User: The target is a bacterial Roadblock/LAMTOR2 domain-containing protein, paired with a 94-residue minibinder.

Target sequence: MKDVLVNLNKEVGVKGSMIVTRDGVVVAQEILPPLNGDAVAAIASNSIQRVNASLRELGGNNFARYLFNSTYGKMIFTETGDAYLVVVLDKHINIDFTMLAVQSAARKIKNLGSMA

Starting binder: DDDEEKDMNIFFKELTLVLDALPFIKFKEEKDDGVNVFKASLPFTARLPGGNVVSLSPDVTVYEKNKDDDDDDDDDNVVIINFDVDEEDVPLLL

A model of the two together, with the target as the first chain:
């Protein structure tokens, strides 16, 4: 799992990545300096729980992807089964281009988790 | 550039404020080509530690695809949240 995150972080503009369960437990993280890994993990965990709780009526816990986009940064959550791959991006990055790499990484993580 | 660190700090503070506002969302349903679309604009103000007040107006879009055999791909059921603090309020987040 960490090798997948390390390779994903090589994509242009990726500031870090992690795997977080639906309950907010960090399974793995590769957050790049100067970002604080524990601070990003807390935000990612809160994001999953708040979005799922607030939007339960629309999709329950079945959202495959969350995109947070502002002038100052971007954050992508992609389902990997029982967890989310969370990717932090620089503000200048084209989400559509980076999303292909993120989805590829998410499929690799999902496949690793299904191979007992 | 050291502006990247400031930008990411602004981003995370904006995101934290938006997450606190999410329970108050009210969506309008729009139907389009077999996809259910739910949209909300959620203007609000937030008080920061120290008493300063900032304004945000996030736009939330939820795409929910009707279930069939091909709806199990990773593009199903997407939440998109676009947000910014008003530009004059940005220094208050630093």
């Amino acid at each position: 799992m960490k090798d997948v995150l390390v390779n994903l972080n090589k994509e242009v503009g990726v500031k870090g990545s992690m795997i977080v369960t639906r309950d907010g437990v960090v399974v793995a993280q590769e957050i790049l300096p100067p970002l604080n890994g524990d601070a990003v993990a807390a935000i990612a965990s809160n994001s999953i729980q708040r979005v799922n709780a607030s939007l339960r009526e629309l999709g329950g816990n079945n959202f495959a992807r969350y995109l947070f986009n502002s002038t100052y940064g971007k954050m992508i959550f992609t389902e990997t089964g029982d967890a989310y791959l969370v990717v932090v991006l620089d503000k200048h990055i084209n989400i559509d281009f980076t999303m292909l790499a993120v989805q590829s990484a998410a499929r690799k993580i999902k496949n690793l988790g299904s191979m007992a | 550039d050291d502006d990247e660190e400031k930008d990411m700090n602004i981003f995370f503070k904006e995101l934290t404020l938006v997450l606190d506002a999410l329970p108050f969302i009210k969506f309008k349903e729009e139907k389009d080509d077999g996809v259910n679309v739910f949209k909300a604009s959620l203007p609000f103000t937030a008080r920061l530690p120290g008493g300063n007040v900032v304004s945000l107006s996030p736009d939330v879009t939820v795409y929910e695809k009707n279930k069939d055999d091909d709806d199990d791909d990773d593009d199903d059921n997407v939440v998109i949240i676009n947000f910014d603090v008003d530009e004059e309020d940005v220094p208050l987040l630093l």

Where do they meet?

Expert: The binder's first helix lies across a largely hydrophobic target surface that includes Leu35, Ile43, Phe68 and Val88. Its fourth strand pairs with the target strand running from Arg65 to Asn69, and neighbouring binder side chains cover target Leu55, Leu58 and Phe63. Every structure and binding effect described here is a computed prediction, not a measurement. Each round mutates the best binder so far, called the parent sequence.

User: What does M8F+E64I+P91K do?

Expert: It ranks higher and becomes the parent sequence. In the binder's first helix, Phe8 keeps methionine's contacts with target Leu35 and Val88 and also reaches Lys15 and Leu89. On the third strand, Ile64 rests against target Phe63, where glutamate only grazed Leu58 and Gly59. Binder Lys91 makes no lasting contact. Better hydrophobic packing plausibly helps, though no mutation can be credited alone.

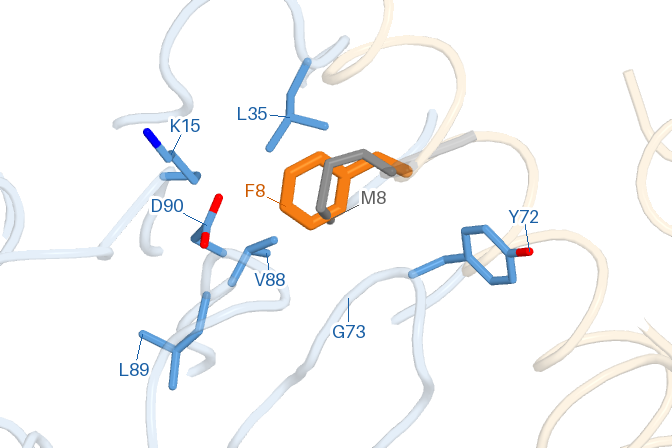
M8F near target Lys15, Leu35, Val88 and Leu89, with the old side chain gray, the new one orange and the target's residues blue. Throughout, dashed lines are the polar contacts of just the one model drawn; some don't hold up in repeat predictions, and the text doesn't count them.

User: And L15E+L22H+I64F?

Expert: This ranks far lower, with no reliable binding pose predicted. In the parent sequence, binder Leu15 sits against target Phe68, Leu22 against Val51 and Ser54, and Ile64 against Phe63. Burying a charged glutamate beside an aromatic ring is a likely cost, although the other mutations may contribute.

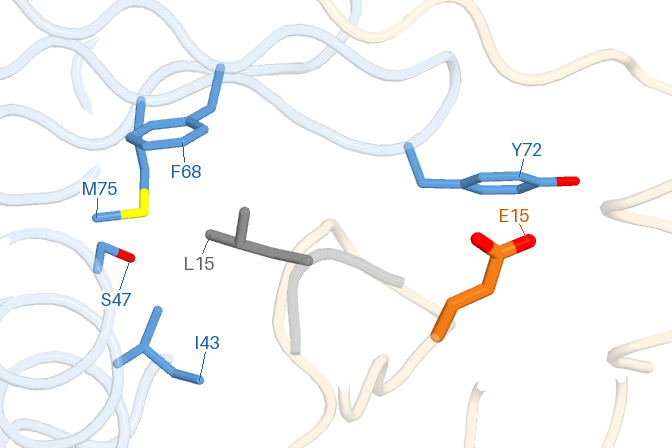
L15E laid onto the parent's pose, near target Ile43, Phe68 and Met75.

User: How does E14I+P23L+F38W fare?

Expert: It ranks far lower. In the first helix, Ile14 cannot make glutamate's hydrogen bond to target Ser70, and Leu23 only brushes Ser54, where proline sat snugly. Trp38, on the second strand, still meets target Leu58, but binder Val62 loses both Leu58 and Phe63. The larger ring may crowd that patch.

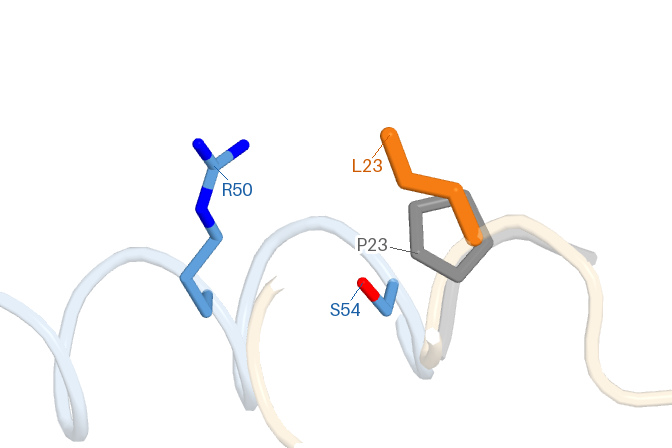
P23L beside target Arg50 and Ser54.

User: What about E14M+F27Y+V78D?

Expert: The design ranks far lower. Binder Met14 gives up the hydrogen bond to target Ser70. Tyr27, in a binder loop, keeps phenylalanine's contacts with target Leu55 and Leu58, and Asp78 gains a salt bridge to target Arg65. The contacts leave the size of the drop unexplained, but a hydroxyl may suit those leucines poorly, and aspartate favors a strand less than valine does.

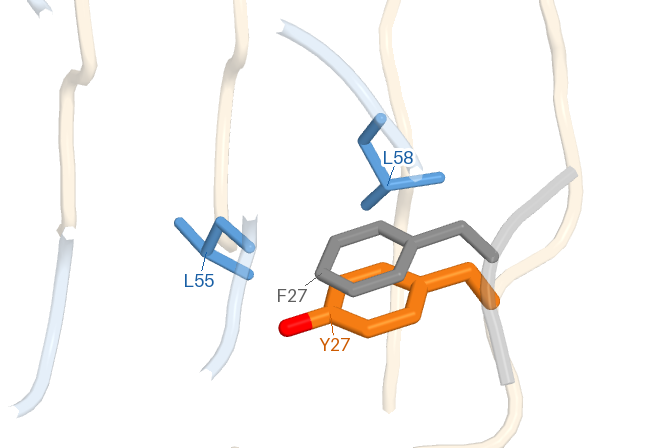
F27Y next to target Leu55 and Leu58.

User: What happens with F11Y+L15N?

Expert: It ranks far lower, and the predicted complex is too uncertain to read. Binder Phe11 normally nestles against target Ser70, Tyr72, Gly73, Lys74 and Met75, with binder Leu15 a helical turn away on target Phe68. Both mutations add polar groups, which probably shed water without finding hydrogen-bond partners.

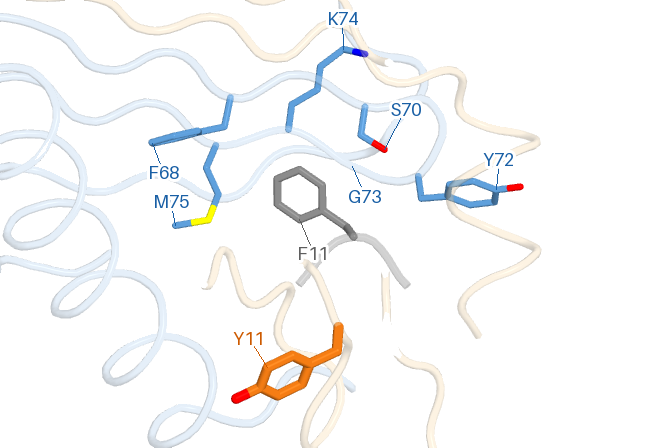
F11Y placed on the parent's pose, among target Phe68, Ser70, Tyr72 and Met75.

User: And D7N+L19F+N77M?

Expert: That combination ranks far lower. Binder Asn7 stays on target Tyr72 but, being neutral, loses the salt bridge to Lys91. Phe19 adds contacts with target Val51 and Phe68. Met77, just before the fourth strand, reaches target Leu58 but drops a hydrogen bond to the Asn62 backbone. Further along, binder Asp84 loses its bond to the target Thr71 backbone. The extra packing may not repay these polar losses.

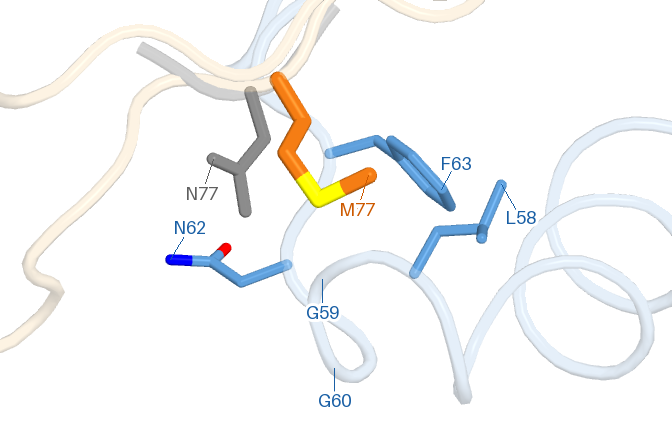
N77M near target Leu58, Asn62 and Phe63.

User: Where does D75Y+I80T+V90A land?

Expert: It ranks higher, so these mutations join the parent sequence. Tyr75, in a binder loop, has no stable target contact. The smaller Thr80 and Ala90 keep their predecessors' contacts with target Leu67 and Tyr72, respectively. Binder Val85 gains Tyr72, while Asp84 loses its bond to the target Thr71 backbone, so that bond seems dispensable. These modest shifts do not clearly explain the gain.

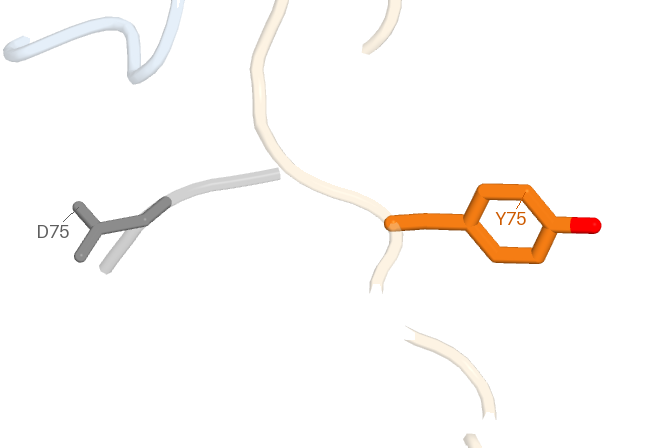
D75Y, with the old binder laid onto the new pose and no target residue near enough to draw.

User: What comes of V78Q+V79F+V85Y?

Expert: It ranks far lower, without a dependable pose. All these valines belong to the binder's fourth strand. Val78 contacts target Arg65 and Val85 contacts Tyr72, while Val79 tucks against Val51, Leu55, Phe63 and Tyr66 as its backbone bonds to Arg65 and Leu67. A phenylalanine in that enclosed space could push the paired strands apart.

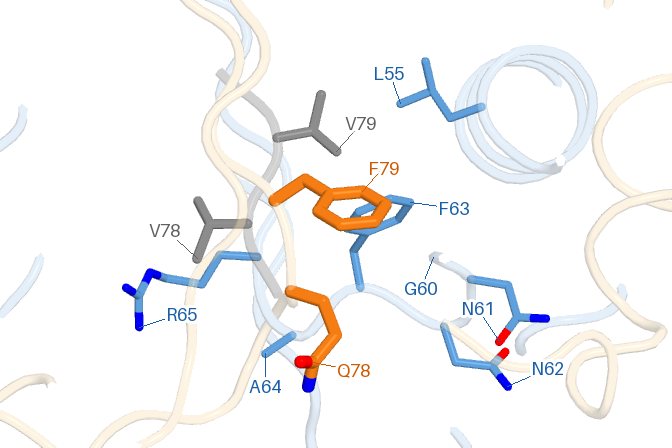
V79F and V78Q laid onto the parent's pose, near target Leu55, Phe63 and Arg65.

User: How about E14M+D74R?

Expert: The ranking is essentially unchanged, and the parent sequence stays. Binder Met14 trades the hydrogen bond to target Ser70 for packing on Tyr72, and Arg74, in a loop, only skims target Arg65. That bond therefore looks optional, which shifts suspicion for the earlier E14M+F27Y+V78D result toward F27Y or V78D.

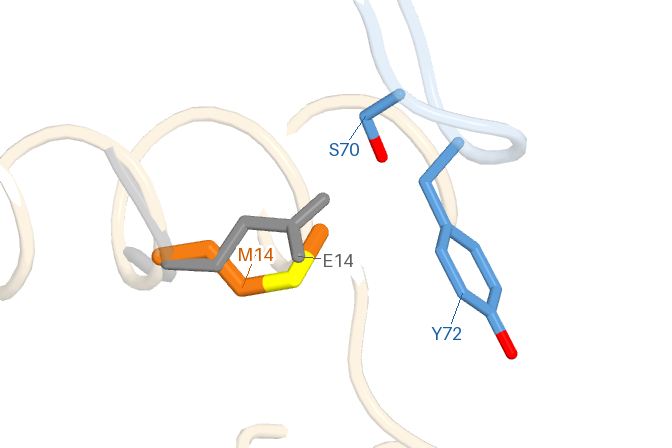
E14M beside target Ser70 and Tyr72.

User: And F12H+L19A+D20N?

Expert: This one ranks far lower, and no convincing pose emerges. In the parent's first helix, Phe12 covers target Leu35, Val40 and Ile43, Leu19 lies against Ser47 and Arg50, and Asp20 forms a salt bridge with Arg50. Adding polarity, trimming a side chain and removing a charge together probably undermine the helix's fit.

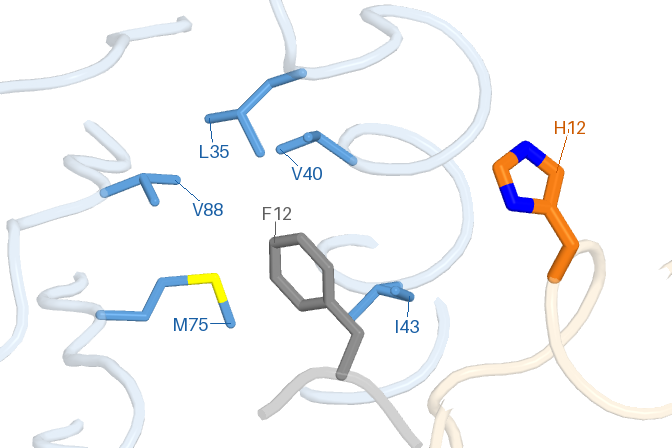
F12H overlaid on the parent's pose, near target Leu35, Val40 and Ile43.

User: What does E14D+F27L+D86V give?

Expert: A design that ranks far lower. The shorter binder Asp14 loses the bond to target Ser70, and Val86, in a loop, makes no lasting contact. Leu27 keeps target Leu58 but lets go of Leu55, as does binder Val62. Since the Ser70 bond appears optional, uncovering Leu55 is a plausible cause.

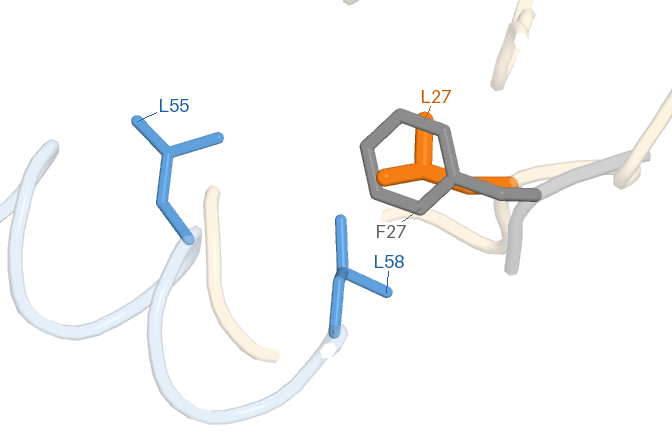
F27L near target Leu55 and Leu58.

User: What about F38E+I64F+D86M?

Expert: It ranks lower. Binder Glu38 still touches target Leu58, but puts a charge where an aromatic ring lay. Phe64 settles on Leu58 too, which isoleucine only grazed, while binder Val62 loses target Leu55 and Leu58. Binder Met86 finds no stable partner. The hydrophobic cover over these leucines seems to fit less well.

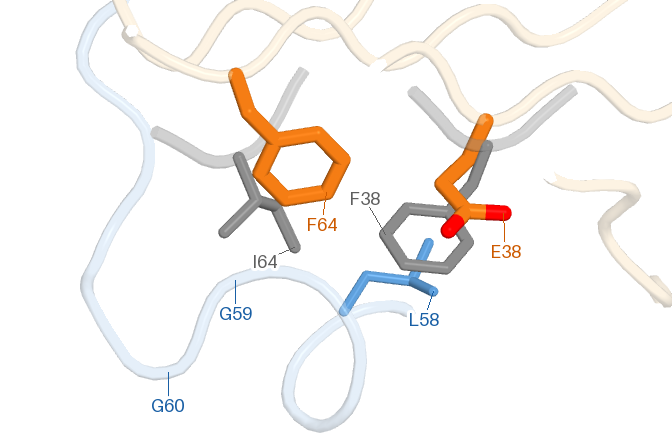
I64F and F38E around target Leu58, Gly59 and Gly60.

User: And D74R+D86L?

Expert: It ranks level with the parent sequence, which is kept. Both mutations lie in binder loops: Arg74 just brushes target Arg65, and Leu86 loses aspartate's faint touch on target Tyr72. These positions appear peripheral, suggesting that position 86 is not the main problem in the previous two rounds.

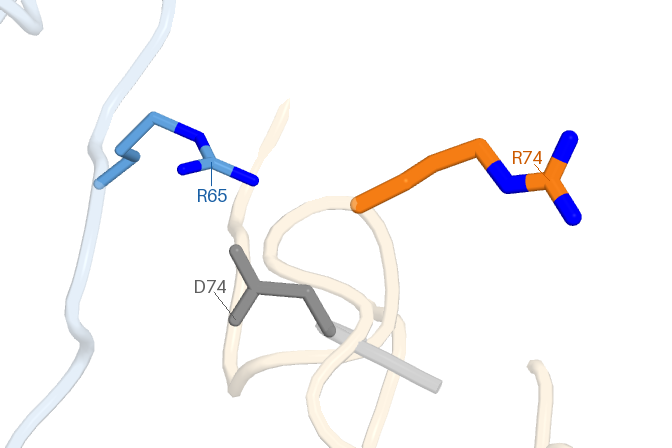
D74R near target Arg65, with the old binder laid onto the new pose.

User: How does F8L+V62F+D76T do?

Expert: The variant ranks lower. Of phenylalanine's target partners, binder Leu8 keeps only Leu35, losing Lys15, Val88 and Leu89. Phe62, on the third strand, exchanges target Phe63 for Ser54, and binder Phe27 slips off target Leu55. Thr76 touches target Ala64 as aspartate did. Either an underfilled pocket at position 8 or crowding at 62 could account for the drop.

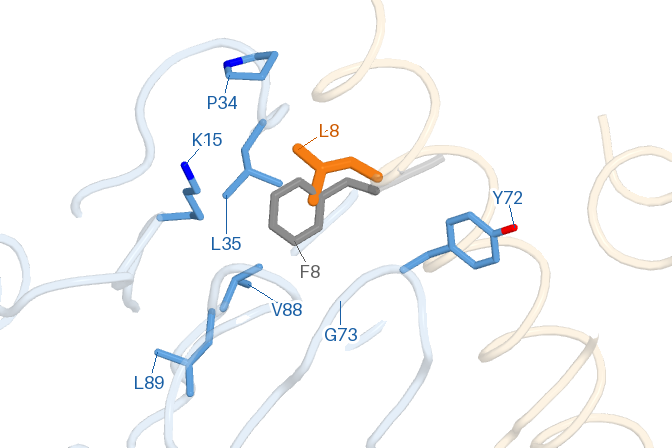
F8L among target Lys15, Leu35, Val88 and Leu89.

User: What about E5K+V85I?

Expert: It ranks about the same and is not carried forward. Binder Lys5 rests on target Pro34 just as glutamate did, and Ile85 keeps valine's contact with target Tyr72. Glutamate and lysine both have methylene groups that can lie against a proline, perhaps explaining why the charge reversal is tolerated.

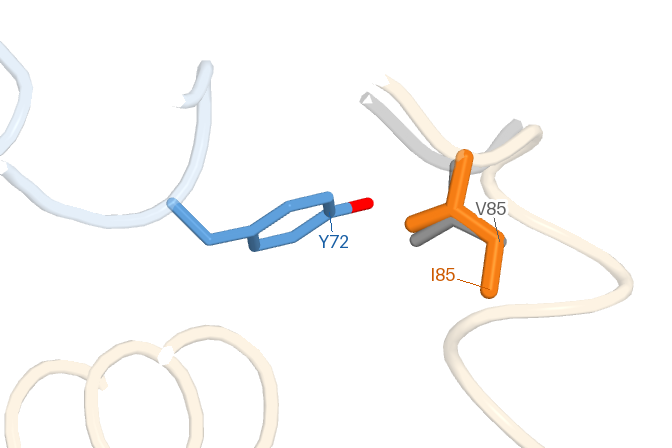
V85I beside target Tyr72.

User: And F8L+F38M+E87F?

Expert: This ranks far lower. Binder Leu8 holds target Lys15, Leu35 and Val88 but misses Leu89, and binder Phe12 loses Leu35. Met38 still meets target Leu58, while Phe87, in the second helix, has no lasting contact. The contact changes are small for such a drop, though flexible side chains may fill the spaces at positions 8 and 38 less well than rings.

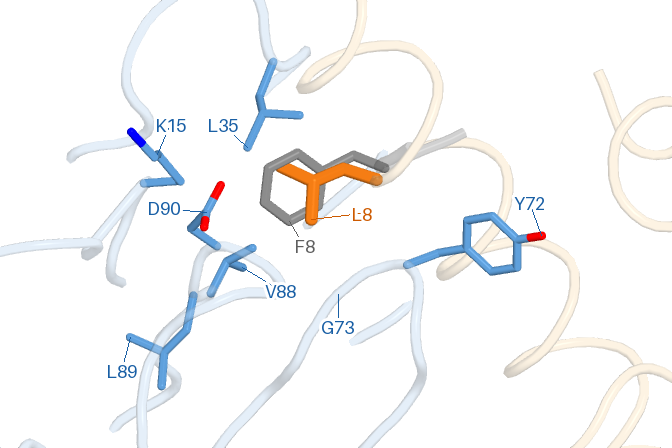
F8L near target Leu35, Val88 and Leu89.

User: What is the result of F12V+V62A+D84P?

Expert: It ranks on a par with the parent sequence, which remains in place. Binder Val12 retains only target Ile43, but binder Phe8 picks up Val40 while leaving Lys15 and Leu89. Ala62 merely grazes target Leu55 and Phe63, and Pro84 loses the hydrogen bond to target Thr71. Neighbours may compensate for smaller nonpolar side chains here. It also shows that thinner contacts from position 8 or 62 need not lower the ranking.

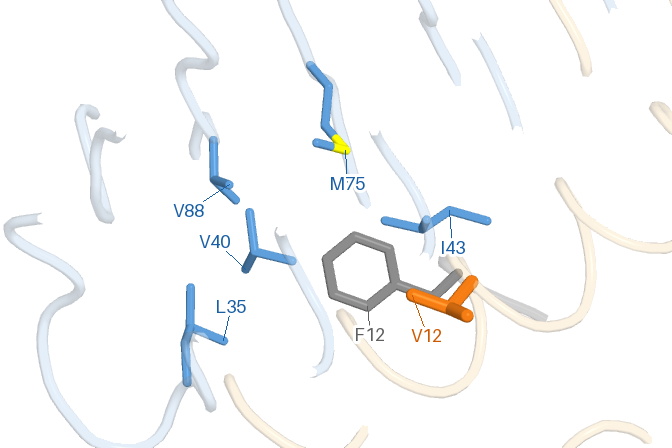
F12V near target Leu35, Val40 and Ile43.

User: How about F11V+F38S?

Expert: The pair ranks far lower. Binder Val11 touches target Phe68, Tyr72 and Gly73 but loses Ser70, Lys74 and Met75. Ser38 no longer reaches target Leu58, and binder Phe27 loses Leu55. Removing both rings probably leaves gaps in separate parts of the interface.

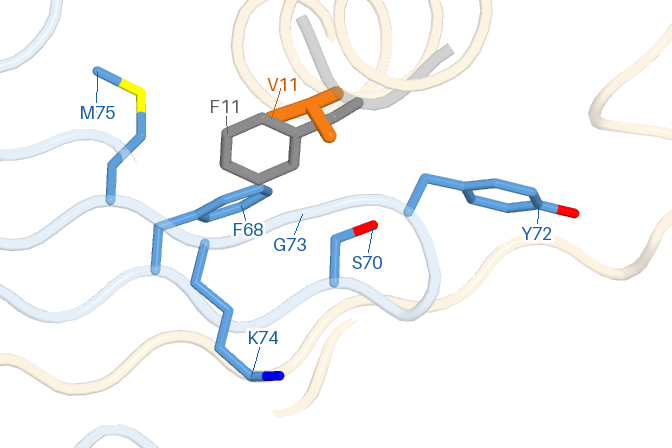
F11V among target Phe68, Tyr72, Gly73 and Met75.

User: And E5K+P58I?

Expert: It ranks higher and becomes the parent sequence. Binder Lys5 stays on target Pro34, and position 58, on the third strand, has no stable target contact before or after. Elsewhere, binder Leu15 gains target Ile43, Leu19 gains Asn46 and Ile64 gains Gly59, while Val79 loses Val51 and Val85 loses Tyr72. Because E5K made no difference alongside V85I, P58I may be helping indirectly: isoleucine suits a strand better than proline does. Neither mutation is tested alone.

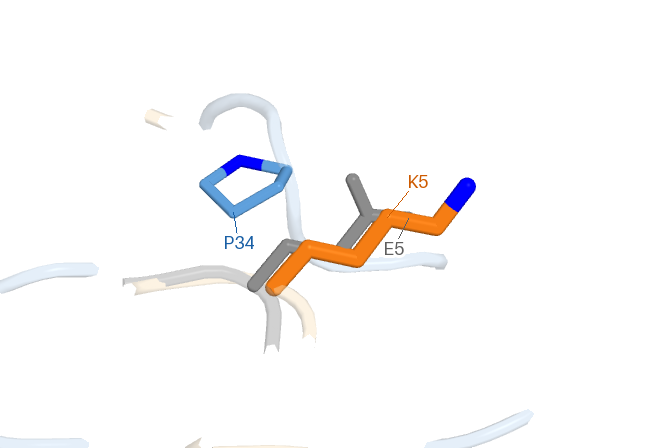
E5K beside target Pro34.

User: Which design is best overall?

Expert: The one combining M8F+E64I+P91K, D75Y+I80T+V90A and E5K+P58I. It ranks far higher than the start, and its interface is predicted with confidence.

Final binder: DDDEKKDFNIFFKELTLVLDALPFIKFKEEKDDGVNVFKASLPFTARLPGGNVVSLSIDVTVYIKNKDDDDDDDYDNVVTINFDVDEEDAKLLL

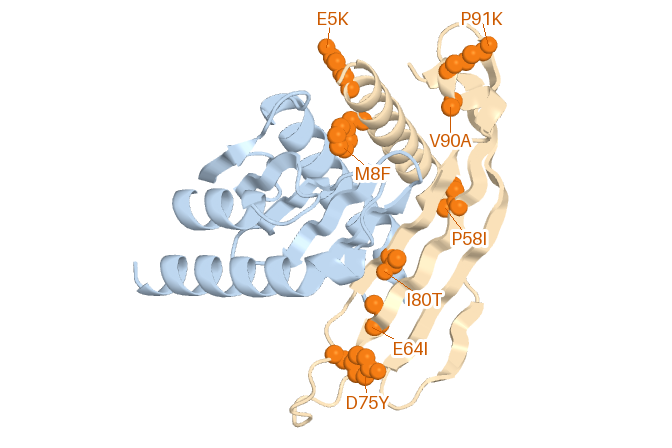
The final complex, with the target pale blue, the binder pale orange and the side chains that differ from the start as orange spheres.

User: So what does this target want from a binder?

Expert: The predictions favor a helix with a hydrophobic face, bearing in mind that the mutations are only seen in combination. Binder Phe8 covers target Leu35 and Val88, Phe11 lies by Gly73 and Met75, and Leu15 meets Ile43 and Phe68. Position 12 accepts phenylalanine or valine. Leu19 lies along the target's helix, and binder Asp7 and Asp20 add salt bridges to target Lys91 and Arg50.

They also favor a strand that pairs with the target's backbone through binder Val79, Ile81 and Phe83, with a compact side chain at 79. Beside it, target Leu55, Leu58 and Phe63 are best covered by binder Phe27 and Phe38, a small nonpolar residue at 62 and isoleucine at 64.

The changes to avoid, judging by the lower-ranked designs, are polar groups at binder positions 11 and 15, replacing the rings at 8, 11, 27 or 38, and extra bulk at 62, 64 or 79. Binder positions 5, 74 and 86 look more forgiving, and predicted binding does not seem to depend on the side-chain hydrogen bonds from 14 and 84.